Mutating a nanobody against a DUF721 domain-containing protein

The target was a DUF721 domain-containing protein from Candidatus Falkowbacteria, possibly a single domain of it, and the binder was a 113-residue nanobody. All structures and effects came from comparing computed models of the complex, and none was measured.

Target sequence: MFTPIKNILISNVKSSGFSRQVDAAQAIEFFDKVIVEIFGSNVREKAKALYFKNQSLTIACLSSVFIQEMYLRRSKIIREINKKLGGEVVKSLKFRI

Starting nanobody: DVQLVESGGGLVQPGGSLRLSCAASESISSLNRLAWYRQGPGEQRELVAVILQSGSTLYADSVKGRFTISRDNAKNMVYLLMSNLRPEDTAVYYCNRNSNSPWGQGTQVTVSS

Predicted complex (target, then binder):
Amino acid sequence: MFTPIKNILISNVKSSGFSRQVDAAQAIEFFDKVIVEIFGSNVREKAKALYFKNQSLTIACLSSVFIQEMYLRRSKIIREINKKLGGEVVKSLKFRI
Amino acid sequence: DVQLVESGGGLVQPGGSLRLSCAASESISSLNRLAWYRQGPGEQRELVAVILQSGSTLYADSVKGRFTISRDNAKNMVYLLMSNLRPEDTAVYYCNRNSNSPWGQGTQVTVSS
């Protein structure tokens, strides 16, 4: 059985500070898309990604009740963001008011 | 499955300009990002420019202010306008969605004095 072409291609890209900047910008943008897909469009007024640093996405939420809603689904949110990124980029979510 | 084909490379003098093109086999309007990478002789591919679905663009410091990425969703085209080219810009340039997608053949850009 042949090795999948995708596995062969992944190792050929240089790691860089620019790549990390792009990952951060994409994680923030994809978070907005992902929470709409999970919670519906009114969620845009209840949560906002603030920044991505050290593989952790920090999210501001309107209330502690909504933090609990998001926290219960944190693994799904992470998985969907990483699917759009094409790799294991986001490792955790941090929530705050 | 989107196929991406690069073109527009060539030989150019330092300070010159080129526009690279990337033709997609299908609609690109829903793709989360499109990017240009380059690979110099004996080097790994490096990311140089990204355009996101939102239209936001990002550039590596080495090309910022000299390169412009753009997309034309109606024509399914991605472009890289390169100006004020330098010998260190010599590379094979690749258009791709991300590093996990199959690579095309690329297009050679050679900047020589």

Residues are numbered sequentially along each chain, without an antibody numbering scheme. The target's site ran from a loop bearing Val13 and Lys14, past hydrophobic Phe18 and Val22, to a more polar helical stretch with Gln26, Glu29, Phe30 and Lys33. The nanobody met the loop mainly with its framework, and the helical surface with framework residues and its CDR1 and CDR2 loops. This design was the first running best. Mutations below are always the binder's.

The first variant, Leu52→Phe with Tyr59→Leu, was predicted to be unfavorable for binding. In CDR2, Leu52 had rested against the target's Gln26 and Glu29. Phenylalanine lay on Val22 and Gln26 instead, and the binder's Ser54 lost a hydrogen bond to Glu29. Position 59 only grazed the target's Phe18 either way. The ring may have disturbed the fit around Glu29, though the two mutations were not separated.

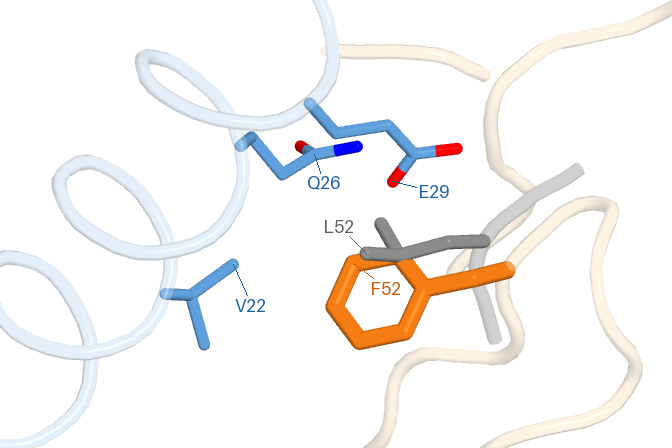
Leu52→Phe beside the target's Val22, Gln26 and Glu29, with the old side chain gray, the new one orange and target residues blue. These views use one predicted model apiece and draw its polar contacts as dashes; a bond that most other predictions lack is treated as absent in the text.

The set Asn32→Trp, Leu58→Tyr and Pro102→Met was predicted to underperform the running best. Asn32 in CDR1 had leaned on the target's Phe30, and Leu58 in CDR2 on Phe18 and Val22, while Pro102 in CDR3 had no stable contact. The variant could not be placed reliably on the target. Enlarging two contact residues may have crowded the interface.

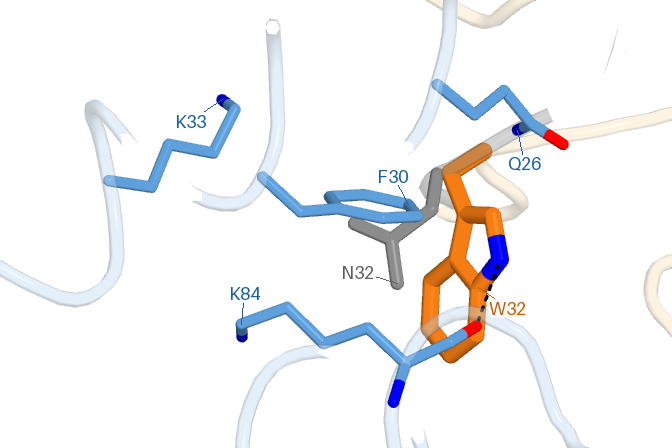
Asn32→Trp with the target's Gln26, Phe30, Lys33 and Lys84.

Asn100→Trp yielded a binder expected to grip the target about as firmly as the running best. This CDR3 asparagine had hydrogen-bonded to the backbone of the target's Gly86, whereas tryptophan merely brushed Ile10 and Leu85. A backbone bond between the binder's Arg45 and the target's Asn12 also disappeared. The large ring apparently found no pocket to fill, and it was not kept.

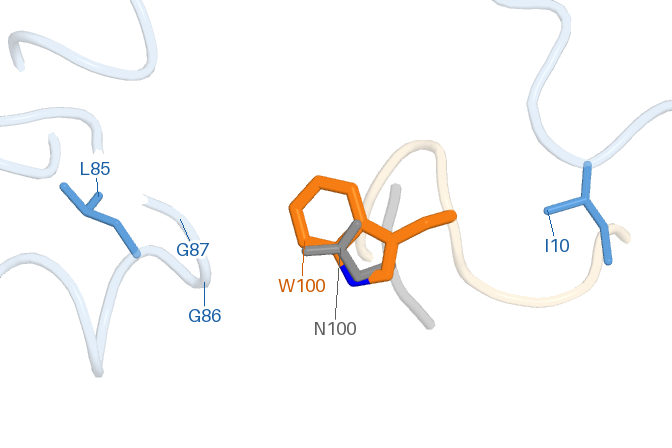
Asn100→Trp near the target's Ile10, Leu85, Gly86 and Gly87.

Next came Arg33→Lys, which was predicted to help binding. In CDR1, arginine had both pressed against and hydrogen-bonded to the target's Gln26, and lysine kept only the packing. The binder's Leu52 gained contact with Ala25, while its Asn100 lost the bond to Gly86. Lysine keeps the positive charge in a slimmer side chain, which perhaps let CDR2 settle more closely on the helix. This variant became the running best.

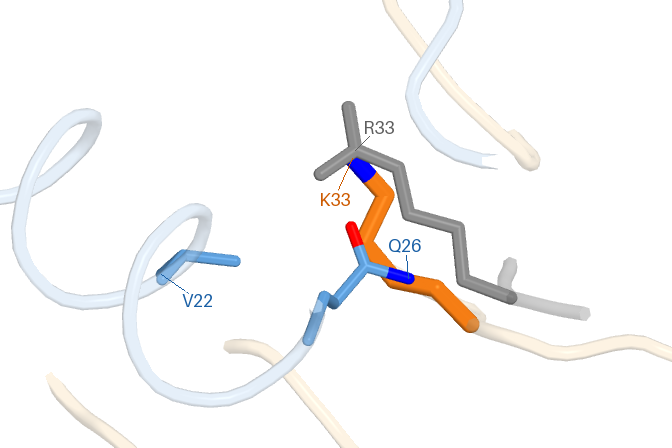
Arg33→Lys next to the target's Val22 and Gln26.

As for Ser54→Phe, Tyr59→Thr and Ser99→His, the binder ended up with weaker predicted binding. Ser54 in CDR2 had hydrogen-bonded to the target's Glu29, and phenylalanine, which has no hydroxyl, lay against the target's Lys33 instead. Position 59 still skimmed Phe18, position 99 in CDR3 still sat on Val13, and the binder's Leu58 added contact with Gln21. Losing a polar partner for Glu29 was a plausible cost, although no mutation was tested alone.

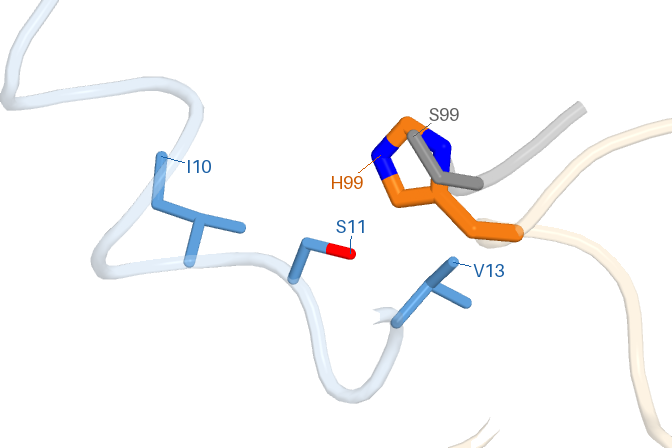
Ser99→His with the target's Ile10, Ser11 and Val13.

With Leu34→Val and Ser56→Arg under evaluation, the result was a tighter predicted binder than the running best. Position 34 in CDR1 made no lasting target contact before or after. In CDR2, Ser56 had grazed the target's Glu29, and arginine grazed both Glu29 and Ala25. The framework's Leu47 also reached the target's Ser19. A positive charge near Glu29 could have helped, but no salt bridge appeared, and these light contacts explained little. Both mutations were carried forward.

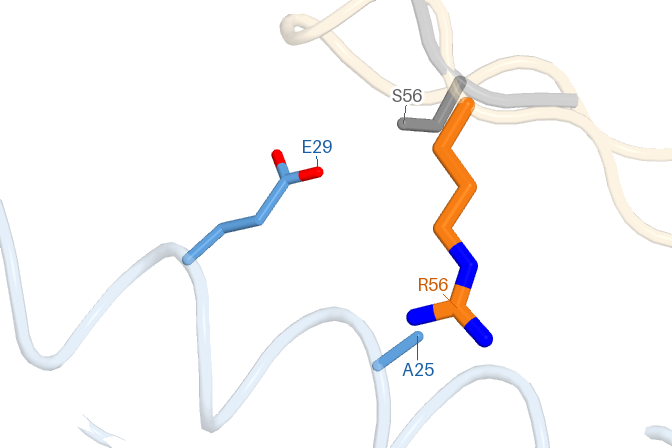
Ser56→Arg beside the target's Ala25 and Glu29.

The binder's Lys33→Ser was computed to be unfavorable for binding. Lysine by now touched the target's Val22 and Gln26 only lightly, and serine formed a hydrogen bond to Gln26. The binder's Leu58 moved from Ala25 to Val22, its Ser54 gained a backbone bond to Glu29, and its Asn98 met Leu85. Both serine and arginine had thus bonded to Gln26 yet fared worse than lysine, suggesting that a long, slender, charged side chain mattered more than that bond.

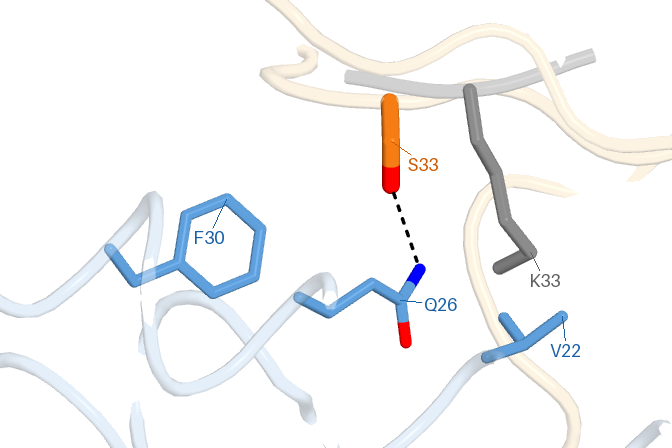
Lys33→Ser with the target's Val22, Gln26 and Phe30.

Set against the running best, Leu31→Met with Ser99→Pro was predicted to roughly match it. Neither residue at position 31 in CDR1 held a contact with the target, and proline lay on the target's Val13 as serine had. That contact evidently did not need a hydroxyl. The running best stayed as it was.

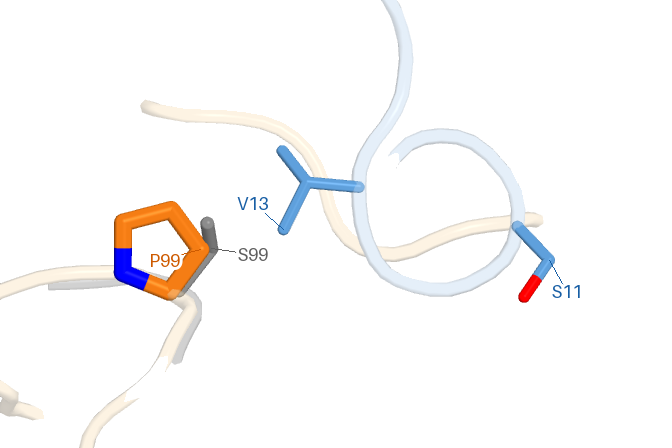
Ser99→Pro near the target's Ser11 and Val13.

Ser99→Asp with Asn100→Ser gave a binder whose modelled grip was about as firm as that of the running best. Aspartate also sat on the target's Val13, position 100 had no regular partner in either form, and the binder's Leu47 let go of Ser19. This part of CDR3 seemed tolerant of compact side chains, even a charged one. Neither mutation was kept.

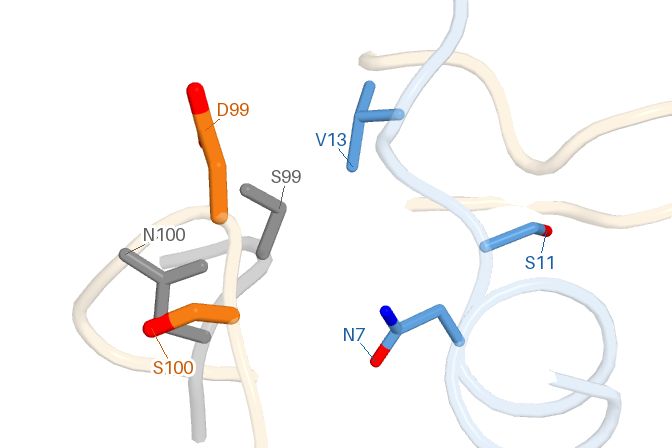
Ser99→Asp and Asn100→Ser with the target's Asn7, Ser11 and Val13.

Then came Leu31→Met, Asn32→Asp and Tyr59→Leu, which together helped predicted binding. Asn32 had lain on the target's Phe30 and hydrogen-bonded to the target's Lys33. Aspartate, nearly the same shape but negatively charged, kept the packing and turned the bond into a salt bridge. Position 31 stayed out of contact, position 59 still brushed Phe18, and the binder's Leu47 lost Ser19. The charge pair was the likeliest explanation, though it was not isolated. All three mutations entered the running best.

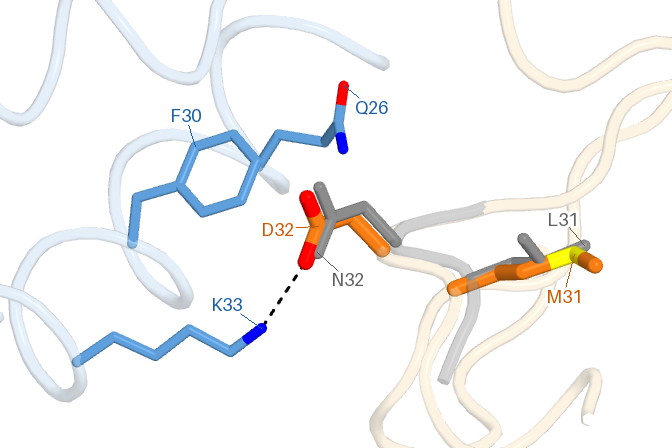
Asn32→Asp and Leu31→Met with the target's Gln26, Phe30 and Lys33.

With the reversions Asp32→Asn, Lys33→Arg and Leu59→Tyr, the binder was expected to bind less well. The salt bridge to the target's Lys33 became a hydrogen bond again, and position 59 still scarcely met Phe18. Arg33 recovered its bond to the target's Gln26, and the binder's Arg45 its backbone bond to Asn12. The restored bonds did not compensate, in keeping with the earlier preference for lysine at 33 and a possible benefit from charge at 32.

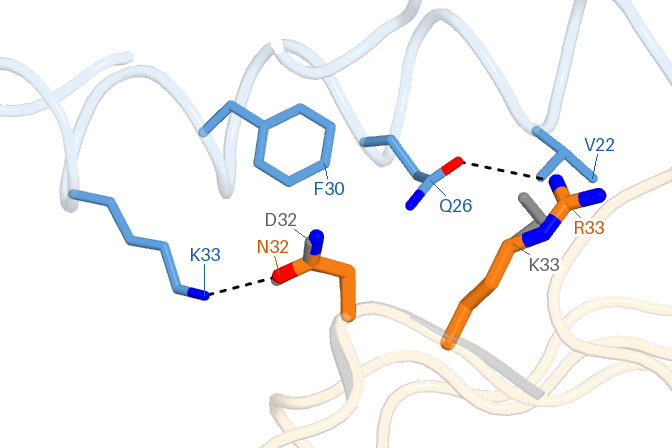
Asp32→Asn and Lys33→Arg with the target's Val22, Gln26, Phe30 and Lys33.

Evaluating Leu52→Ile with Leu58→Tyr gave a far looser predicted binder than the running best. Leu52 had spanned the target's Ala25, Gln26 and Glu29, but isoleucine, which branches closer to the backbone, reached only Gln26. Tyrosine added Val22 to the Phe18 and Ala25 contacts of Leu58. The nanobody shifted, its Asp32 forming a salt bridge with the target's Lys84 and its Lys33 bonding to Gln26. These new contacts apparently could not make up for a poorer fit of CDR2.

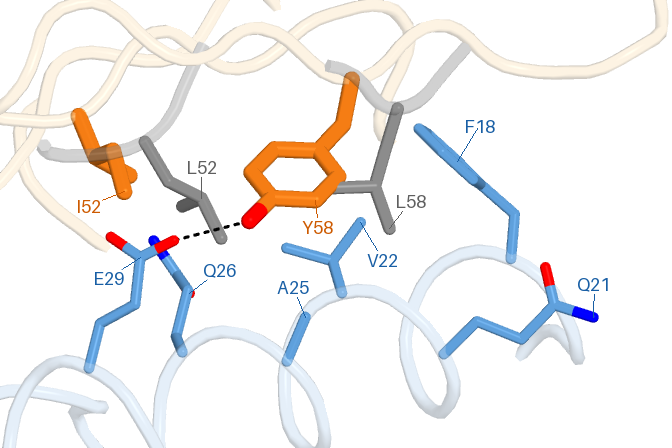
Leu58→Tyr and Leu52→Ile with the target's Phe18, Gln21, Val22, Ala25, Gln26 and Glu29.

Leu52→Arg with Leu59→Met was predicted to be strongly unfavorable for binding. Leu52 had covered the target's Ala25, Gln26 and Glu29, while Leu59 had hardly touched Phe18. No dependable arrangement of the complex emerged, so new contacts could not be read. A long, charged residue in place of the closely packed leucine seemed the likelier cause, despite the acidic Glu29 nearby.

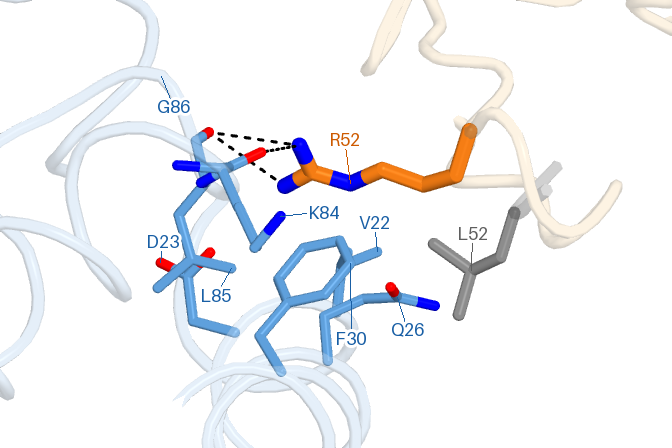
Leu52→Arg with the target's Val22, Gln26, Phe30, Lys84 and Leu85.

The set Val50→Trp, Leu52→Asn and Leu58→Val was computed to fall far short of the running best. The original CDR2 residues had formed a hydrophobic patch, with Val50 on the target's Val22 and the leucines covering Phe18, Ala25, Gln26 and Glu29. Again the nanobody's placement was uncertain. Adding bulk at 50, polarity at 52 and a shorter side chain at 58 probably spoiled the patch's match to the target.

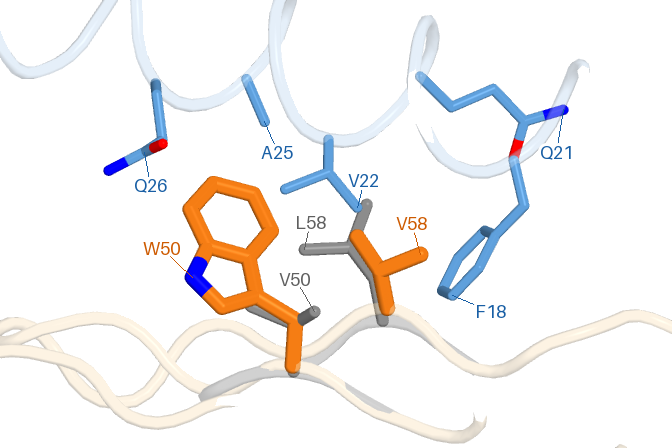
Val50→Trp and Leu58→Val, with the variant laid onto the earlier design's pose, beside the target's Phe18, Val22, Ala25 and Gln26.

Leu58→Glu, Leu59→Phe and Ser99→Arg yielded a binder predicted to hold the target far less firmly. Glutamate kept contact with the target's Phe18 but lost Ala25, as did the binder's Leu52, and position 59 remained marginal. Arg99 left Val13 for a salt bridge with the target's Asp23, and the binder's Lys33 bonded to Gln26. Putting a carboxylate against a nonpolar surface and giving up packing may have outweighed the new polar contacts.

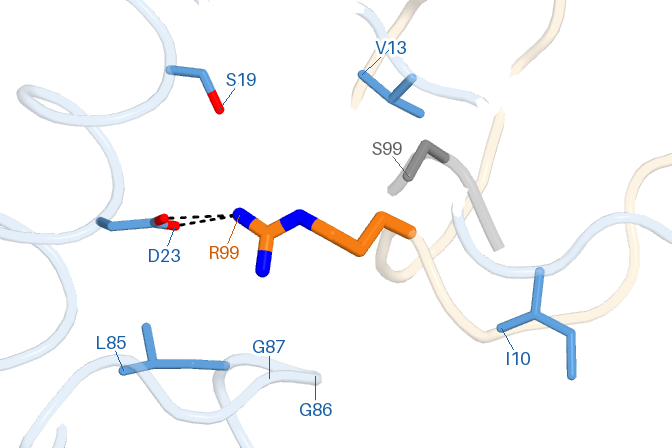
Ser99→Arg with the target's Ile10, Val13, Ser19 and Asp23.

Asp32→Leu, on its own, hurt predicted binding. Leucine stayed on the target's Phe30 and also touched Lys84, but could not keep the salt bridge with the target's Lys33. In the framework, Leu47 regained Ser19 and Glu46 lost Lys14. This single change supported the inference that position 32 gained more from pairing charges than from extra hydrophobic contact.

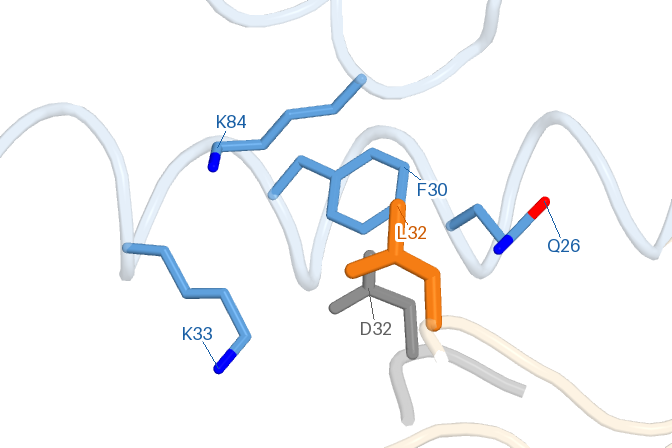
Asp32→Leu with the target's Gln26, Phe30, Lys33 and Lys84.

As for Val50→Asp, Leu52→Phe and Leu58→Arg, the binder ended up binding far worse in the prediction. It adopted a different pose, in which position 50 lost the target's Val22 and found no firm replacement, Phe52 lay on Gly86, and Arg58 lay on Ile10 and Ser11. With two hydrophobic residues now charged, CDR2 presumably no longer suited the surface around Phe18 and Val22.

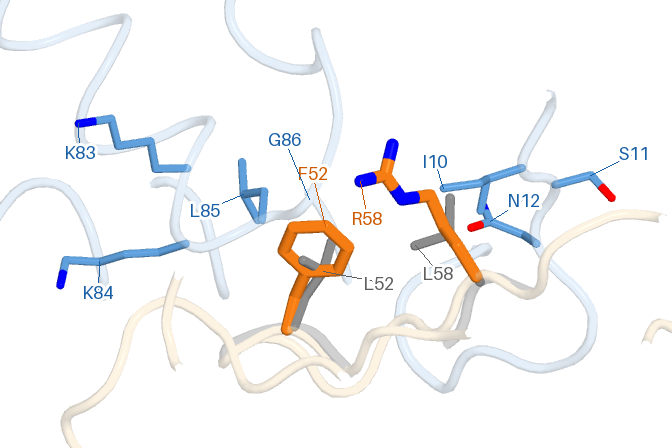
Leu52→Phe and Leu58→Arg, with the old binder laid onto the new pose, near the target's Ile10, Ser11, Leu85 and Gly86.

When Leu58→Ile was evaluated, it proved a looser predicted binder than the running best. Leucine had lain on the target's Phe18 and Ala25, whereas isoleucine kept Phe18 and traded Ala25 for Gln21 and Val22. Since the two are isomers and similarly hydrophobic, the position appeared sensitive to side-chain shape.

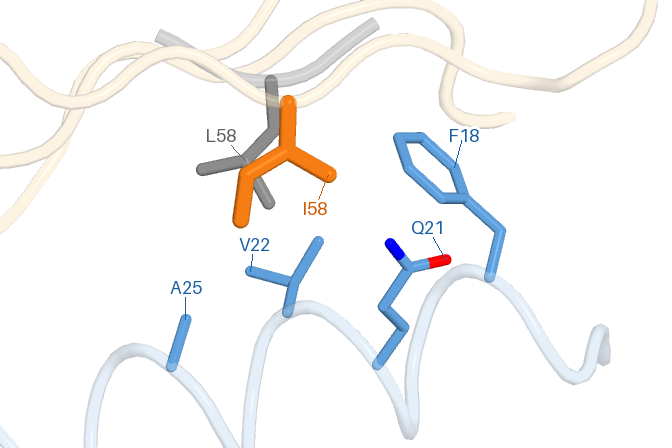
Leu58→Ile with the target's Phe18, Gln21, Val22 and Ala25.

The best design overall carried Leu31→Met, Asn32→Asp, Arg33→Lys, Leu34→Val, Ser56→Arg and Tyr59→Leu. It was predicted to bind far better than the starting nanobody, with a confidently modelled interface.

Final nanobody: DVQLVESGGGLVQPGGSLRLSCAASESISSMDKVAWYRQGPGEQRELVAVILQSGRTLLADSVKGRFTISRDNAKNMVYLLMSNLRPEDTAVYYCNRNSNSPWGQGTQVTVSS

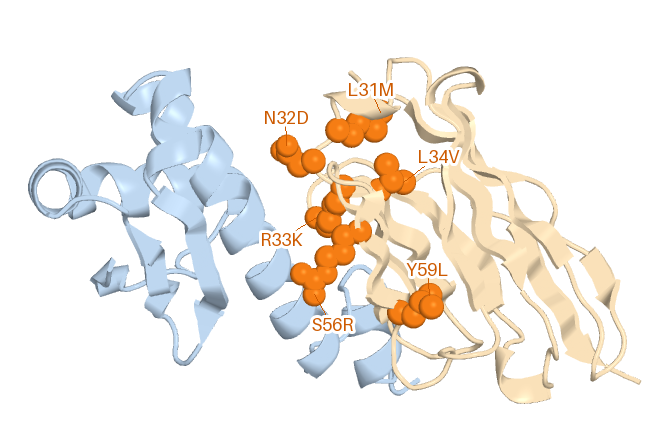
The whole final complex, with the target pale blue, the binder pale orange and side chains that differ from the start as orange spheres.

For this target, the predictions favored a closely fitted aliphatic patch, with the binder's Val50, Leu52 and Leu58 joining Leu47 and Ala60 over the target's Phe18, Val22, Ala25 and neighboring residues. Every variant that altered 50, 52 or 58 fared worse, although only Leu58→Ile was tested alone. The binder's Tyr37, Gln44, Arg45, Glu46 and Trp103, never mutated, held the target's loop at Val13 and Lys14.

At the polar end, the predictions favored aspartate at binder position 32 to pair with the target's Lys33, and lysine at binder position 33 against Gln26. The best design also kept Gln53 and Ser54 as hydrogen-bond partners for the target's Lys33 and Glu29. Positions 99 and 100 tolerated several replacements without gain, and the individual value of Met31, Val34, Arg56 and Leu59 remained unresolved. The predictions argued against bulk, charge or altered branching in the aliphatic patch, and against giving up its packing for an extra hydrogen bond or salt bridge.